Client: The site on proteasome assembly chaperone 4 from Malassezia is mostly strands, with oily and aromatic side chains set among polar ones. How can a small helical binder cover the greasy parts without stranding polar groups?

The target sequence: MHSRAFVVRVPHAACPVMGVQVVVMQDTLLVWCGAVPSDIEDEAHDGAYAGALSRDWSVAMHVPSSTTMTTSLYRAAYHDDVSRRMSERLATKLGLRQLYLSLDLPDVLVPRGAAALAPEDARALQALERGLREGLQRASEASS

The starting 63-residue minibinder: SKSARELVKEVYEAVKNGEMSAEDGIEESLKILIQKSKEGEDEEEFREGLYYFAAIIIYANNQ

Structure prediction before any mutation:
Amino acid sequence: MHSRAFVVRVPHAACPVMGVQVVVMQDTLLVWCGAVPSDIEDEAHDGAYAGALSRDWSVAMHVPSSTTMTTSLYRAAYHDDVSRRMSERLATKLGLRQLYLSLDLPDVLVPRGAAALAPEDARALQALERGLREGLQRASEASS
Amino acid sequence: SKSARELVKEVYEAVKNGEMSAEDGIEESLKILIQKSKEGEDEEEFREGLYYFAAIIIYANNQ
């Protein structure tokens, strides 16, 4: 078991730098993600709390069958499934048995009900997920 | 010193007993888990603490 911290820089004018902290366990990740100061150095993000720690939580579980099942543990500030759907995709792509994800999204990236995000905001959310996936992959491999 | 399981279980019980709000319980449990992850906690004891953390969130959502 070990901890890692990294940042994701999303190419969107209204999106802050996103700090990510992860506890790496066998086949399980505990992850929390939130805004950090825009002038933070990547190496200086040392595990301080990023964003609101209690606002949104989800758990994705990968069943050994051909399907992935997700159970959402909510305390959610948002009225949609963004973190639940993201944790499903991340757990599947990373081959995790479980992923615990807190995702404190900046308001610009929060979908509102059934309304689609504007294209630039949707691309930013996708970039955040991609950066998160790549960073979590590196964190999981770094202990080997 | 107490394990992550023991400490987060105490937070869970305090929340259920009305001695602590669910929001404060989530915050305190996360702080415990973060600190224990830096201390080289036994992974199974940490995972058990994580299960109690999940139980606090479920309780908070059900009121």
């Amino acid at each position: 078991m070990h901890s890692r911290a990294f940042v994701v820089r999303v190419p969107h004018a209204a999106c802050p730098v996103m700090g990510v902290q992860v506890v790496v366990m066998q086949d399980t990740l505990l992850v929390w993600c939130g805004a950090v100061p825009s002038d933070i150095e990547d190496e200086a993000h040392d595990g301080a709390y990023a964003g609101a720690l209690s606002r949104d939580w989800s758990v994705a579980m990968h069943v050994p069958s051909s399907t992935t099942m997700t159970t959402s543990l909510y305390r959610a500030a948002y009225h949609d499934d963004v973190s639940r759907r993201m944790s499903e995709r991340l757990a599947t792509k990373l081959g995790l048995r479980q992923l615990y994800l807190s995702l404190d999204l900046p308001d610009v990236l929060v979908p509102r009900g059934a309304a689609a995000l504007a294209p630039e905001d949707a691309r930013a959310l996708q970039a955040l997920e991609r950066g998160l996936r790549e960073g979590l992959q590196r964190a999981s491999e770094a202990s080997s | 010193s107490k394990s992550a399981r023991e400490l987060v279980k105490e937070v869970y019980e305090a929340v259920k007993n009305g001695e602590m709000s669910a929001e404060d319980g989530i915050e305190e449990s996360l702080k415990i888990l973060i600190q224990k992850s830096k201390e080289g906690e036994d992974e199974e004891e940490f995972r058990e603490g994580l299960y109690y953390f999940a139980a606090i969130i479920i309780y908070a959502n059900n009121q």

Consultant: It starts by laying its second and third helices across that surface. Every structure and verdict here comes from computation, not from measured binding. Swaps always refer to the binder, and each variant is compared with the reference, the best design so far.

Client: What happens with K31I, E41Q and F46A?

Consultant: Binder K31 has no lasting contact, loop residue E41 grazes target M1, and F46, on the third helix, rests against target M1, V23 and M25. The variant underperforms badly in silico, and no reliable complex emerges. Stripping a ring from that oily patch is the likeliest cause, though the swaps are not separated.

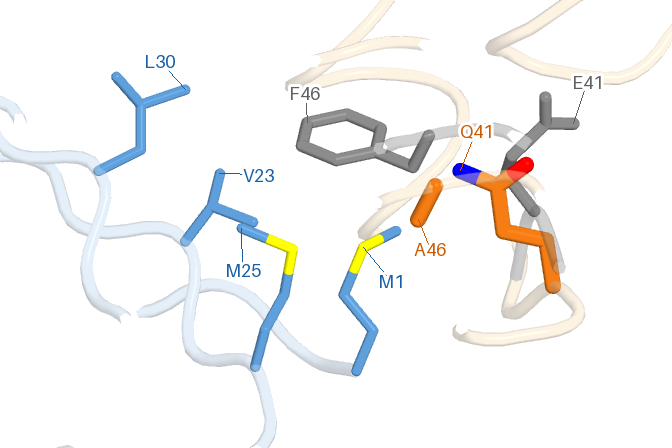
F46A and E41Q near target M1, V23, M25 and L30, with old side chains gray, new ones orange and target residues blue. Throughout, dashed lines are the polar contacts of just the one model drawn; some don't hold up in repeat predictions, and the text doesn't count them.

Client: And E6D with I57L?

Consultant: Binder E6 lies on the first helix, off the interface; I57, on the third, meets target W57, L73 and Y74. This pair is expected to help, and both swaps enter the reference. D6 stays out of contact, leucine keeps the same partners, and binder N61 gains a hydrogen bond to the backbone of target R75. Moving the side chain's branch outward may let the helix settle better.

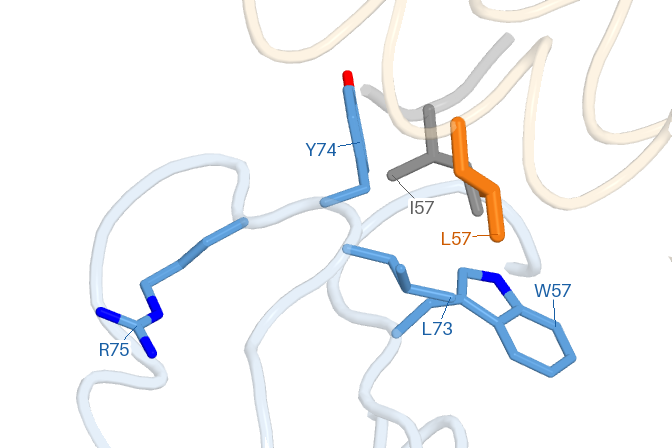
I57L beside target W57, L73, Y74 and R75.

Client: How about E27I, L30M and F46R?

Consultant: On the binder's second helix, E27 touches target L53, and L30 nestles among target W32, L53 and W57. Binder F46 covers the patch around target V23. The set is expected to hurt severely. With no trustworthy pose, I can only infer that arginine's charge suits that nonpolar patch poorly.

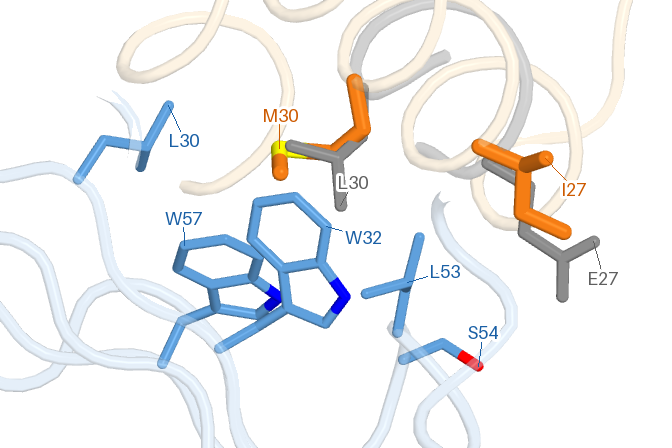
L30M and E27I with target L30, W32, L53, S54 and W57.

Client: What of E23H, F46V and L57Y?

Consultant: Binder E23 hydrogen-bonds to target S54, F46 spans target M1, V23 and M25, and L57 lies against target W57, L73 and Y74. In silico, this underperforms by a wide margin. Histidine only brushes S54, and valine reaches just M1. Tyrosine keeps its partners and bonds to the Y74 backbone, but binder I26, L30 and I58 each lose a contact. That lost packing probably outweighs the added bond.

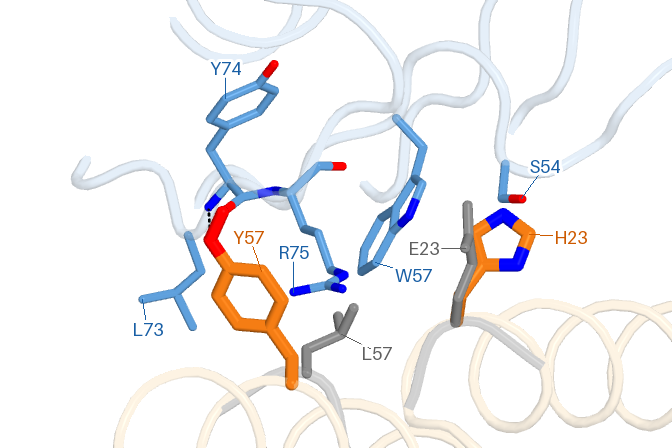
L57Y and E23H near target S54, W57, L73 and Y74, with the old binder laid onto the new pose.

Client: Where do L50K and L57M lead?

Consultant: Binder L50, on the third helix, contacts target M25, L30 and Y100, while L57 sits by target W57, L73 and Y74. The change is expected to hurt a great deal. Methionine retains those neighbors, but lysine loses target L30, and binder R47 drops its hydrogen bonds to target Q26 and T28. I suspect the cost of putting a charge among oily groups.

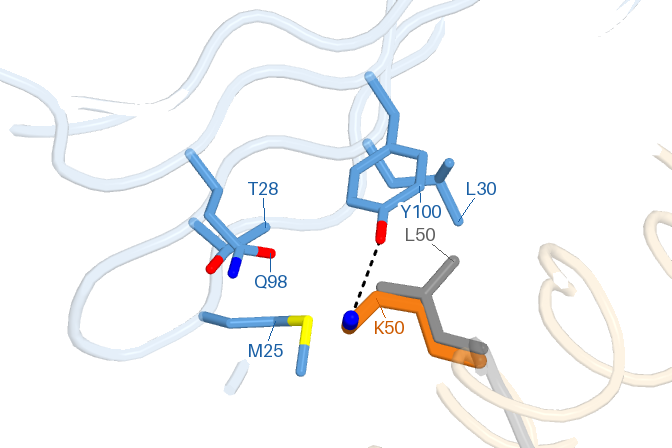
L50K among target M25, T28, L30, Q98 and Y100.

Client: Suppose we take Y51W and L57W?

Consultant: Binder Y51 skims target Q98 and Y100, and L57 occupies its spot beside target W57, L73 and Y74. The variant heavily underperforms in silico. Binder W51 remains peripheral, while the tryptophan at 57 trades target L73 for R75, bonding to its backbone. Binder E27 gains hydrogen bonds, but L30, A60 and N61 lose contacts. The larger ring may shift the helices out of their fit.

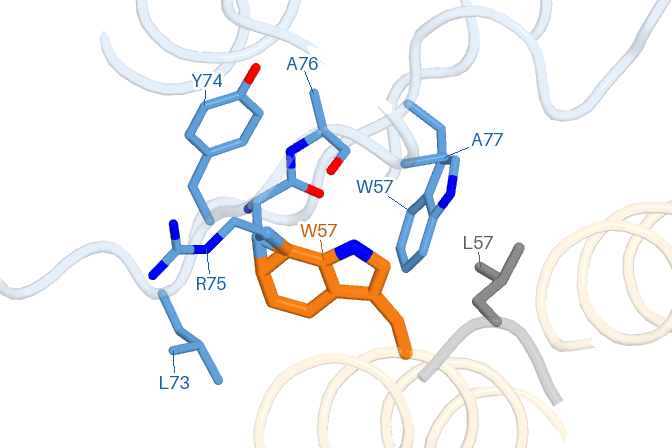
L57W with target W57, L73, Y74 and R75.

Client: How do L30S, S37Y and R47K fare?

Consultant: Binder L30 touches target W32, L53 and W57, and S37, farther along that helix, meets target V23. Binder R47 leans on target M25 and hydrogen-bonds to T28 and the Q26 backbone. Together the swaps are expected to hurt. Tyrosine spreads over target M1, S3, Q21 and V23, bonding to Q21, and lysine forms a salt bridge with target D27. Serine, however, loses both tryptophans, which plausibly cancels those gains.

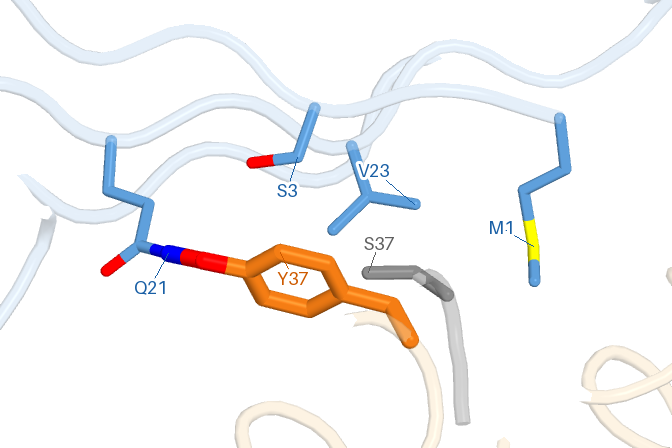
S37Y beside target M1, S3, Q21 and V23.

Client: What about E27Y, R47D and L50S?

Consultant: Binder E27 adjoins target L53, R47 bonds to target Q26 and T28, and L50 covers target M25, L30 and Y100. This one underperforms drastically in silico and has no dependable docking arrangement. Serine would leave an oily surface uncovered, although either companion could contribute.

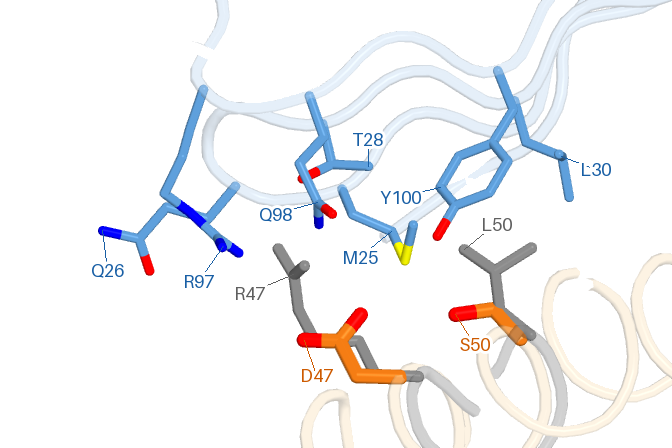
R47D and L50S near target M25, Q26, T28, L30 and Y100.

Client: And E27D, E41A and F46L?

Consultant: The binder's E27 touches target L53, its E41 grazes target M1, and its F46 lies over target M1, V23 and M25. These are expected to hurt. Aspartate keeps L53 and alanine skims target H2, but leucine contacts H2 in place of the ring's former partners. Being nonpolar may not suffice at 46; phenylalanine's shape seems to matter.

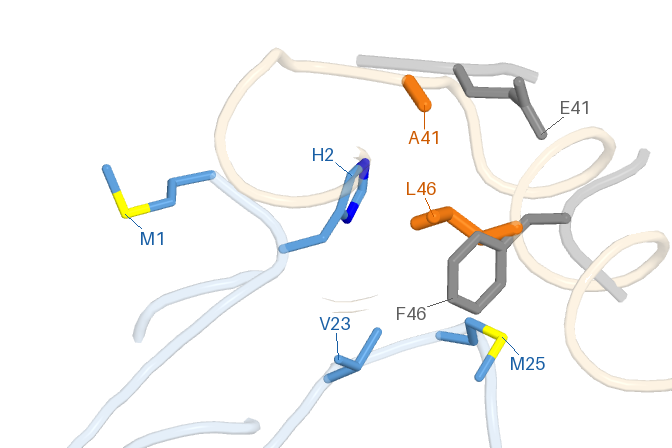
F46L and E41A with target M1, H2, V23 and M25.

Client: What comes of I34L, S37F and I58F?

Consultant: Binder I34 meets target W32, S37 meets target V23, and I58 meets target L73. The trio underperforms in silico. Leucine preserves the W32 contact and F37 extends across target M1, H2, S3 and V23, but F58 has no stable partner. Losing that hold on L73 may be responsible, or the ring at 37 may fit awkwardly.

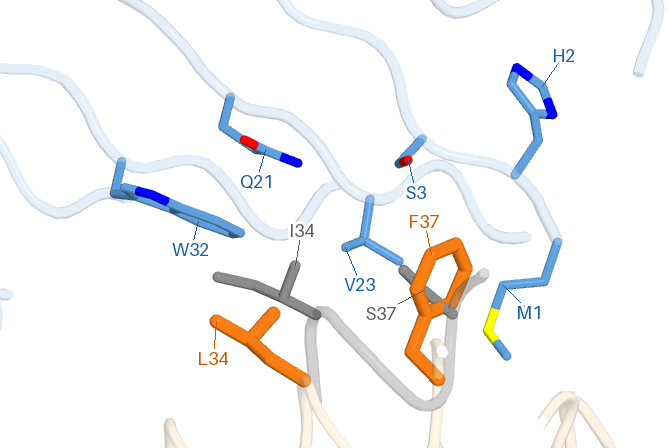
S37F and I34L near target M1, H2, S3, V23 and W32.

Client: How does K38R with R47S compare?

Consultant: Binder K38 lightly brushes target S3 and D46; R47 touches target M25 and bonds to Q26 and T28. In silico the variant is about level with the reference, which stays. R38 remains marginal, and serine gives up the hydrogen bonds, only grazing M25. Those bonds therefore look dispensable, perhaps because water serves these groups equally well.

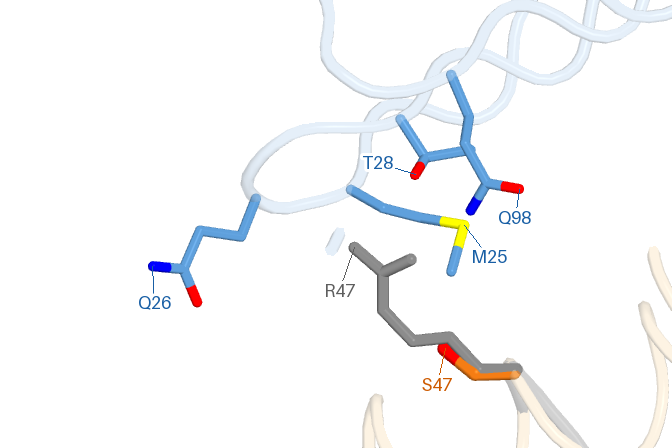
R47S beside target M25, Q26, T28 and Q98.

Client: What follows from E41D and E43K?

Consultant: Binder E41 is just within reach of target M1. E43, on the third helix, touches target M25 and bonds to the Q26 backbone. The pair is expected to hurt. Aspartate changes little, but lysine disengages, and binder R47 also loses its Q26 bond. Glutamate can accept a backbone NH hydrogen bond and lysine cannot, which may explain the setback.

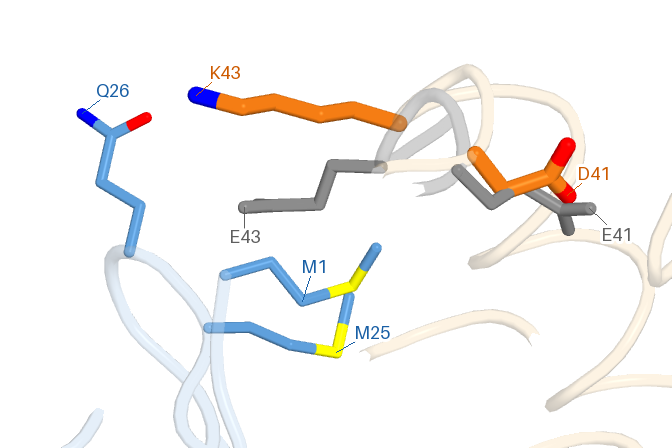
E43K and E41D near target M1, M25 and Q26.

Client: Now K31R, S37V and G49A?

Consultant: Neither binder K31 nor G49 holds a contact, while S37 touches target V23. This variant outperforms in silico and becomes the reference, with all three swaps. Valine reaches target M1 and H2 as well as V23, and binder I26 picks up target L53. R31 and A49 stay out of contact. Valine probably supplies compact nonpolar cover, and alanine may steady the helix, so the credit cannot be assigned.

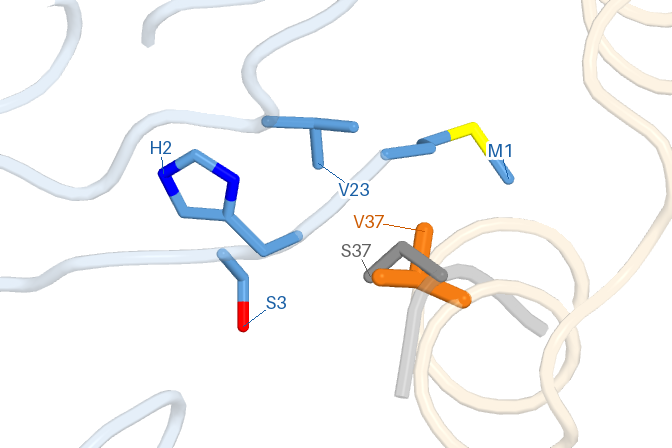
S37V with target M1, H2, S3 and V23.

Client: What about V37Y, F53Q and A60Y?

Consultant: Binder V37 sits against target M1, H2 and V23; on the third helix, F53 touches target W57 and A60 touches target Y74. The combination is expected to hurt greatly, and the model cannot place it convincingly. Glutamine takes nonpolar cover away from W57, and the tyrosines may crowd spots held by small residues.

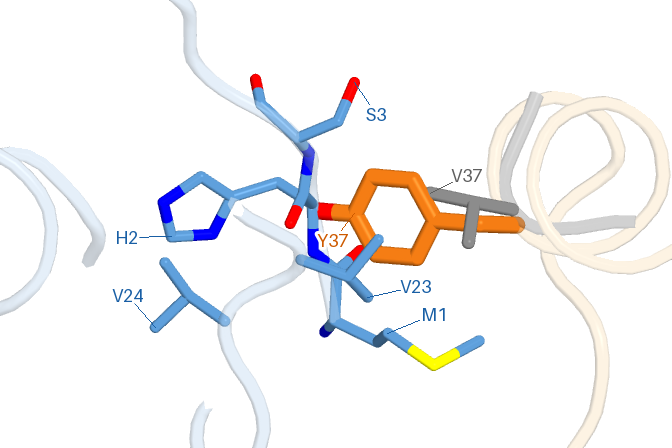
V37Y near target M1, H2, S3 and V23, with the variant laid onto the earlier design's pose.

Client: And I26F with N61Q?

Consultant: Binder I26 rests on target loop residues L53 and S54. N61 touches target L73 and Y74 and bonds to the R75 backbone. This underperforms sharply in silico. Phenylalanine merely skims S54, glutamine keeps the bond but loses L73, and binder L30 parts from target L53 and W57. The added bulk may pry the second helix away.

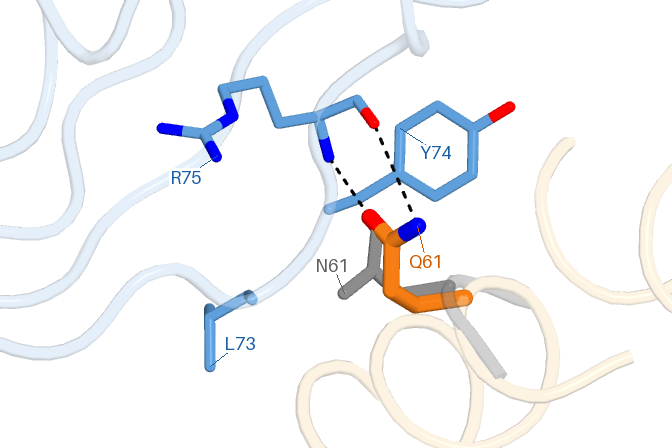
N61Q beside target L73, Y74 and R75.

Client: How do L30W, F53L and A54V do?

Consultant: Binder L30 lies among target W32, L53 and W57, F53 touches target W57, and A54 grazes target Y100. These swaps are expected to help, and all join the reference. The new tryptophan keeps the old partners, adds target L30 and Q21, and hydrogen-bonds to Q21. Leucine still meets target W57, and valine engages target L73 and Y100. Binder I34 shifts from target W32 to Q21, and L50 loses target M25. The smaller leucine may make room for the indole, though no swap is tested alone.

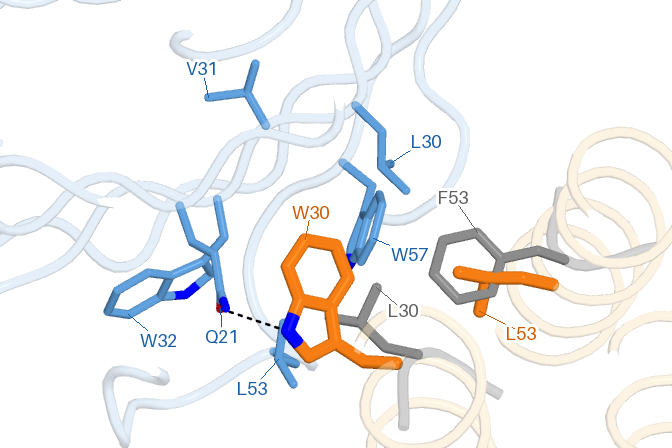
L30W and F53L among target Q21, L30, W32, L53 and W57.

Client: Which design is best overall?

Consultant: That one, carrying E6D, L30W, K31R, S37V, G49A, F53L, A54V and I57L. It far outperforms the start in silico, with a confidently predicted interface.

Its sequence: SKSARDLVKEVYEAVKNGEMSAEDGIEESWRILIQKVKEGEDEEEFREALYYLVAILIYANNQ

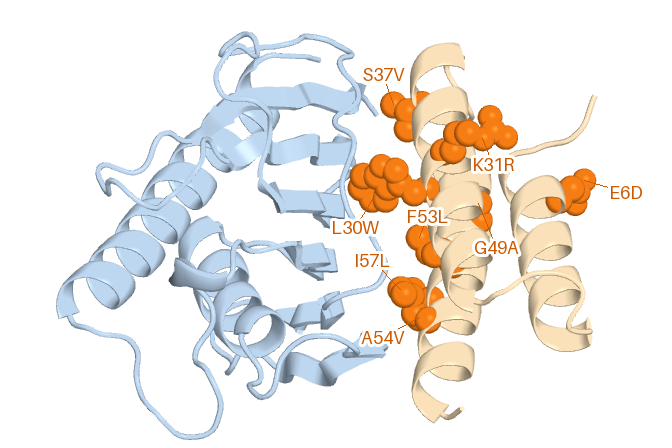
The final complex, with the target pale blue, the binder pale orange and side chains that differ from the start as orange spheres.

Client: So what does this target want from a binder?

Consultant: The predictions favor continuous, well-fitted nonpolar cover, though every lesson comes from combined swaps. At one end, that means binder F46 over target M1, V23 and M25, compact V37 nearby, and E43 bonding to the target Q26 backbone. In the middle, they favor binder W30 among the target's tryptophans and bonded to its Q21, with binder L50 and V54 against target Y100. Around target W57, L73 and Y74, they favor the binder's aliphatic I26, L53, L57 and I58, plus N61 reaching the target R75 backbone.

Binder position 47 appears more forgiving. The predictions argue against replacing F46, putting polar or charged groups at 50, shrinking 30 to serine, reversing the charge at 43, and placing rings at 26, 37, 57 or 58. Extra hydrogen bonds do not appear to repay lost packing.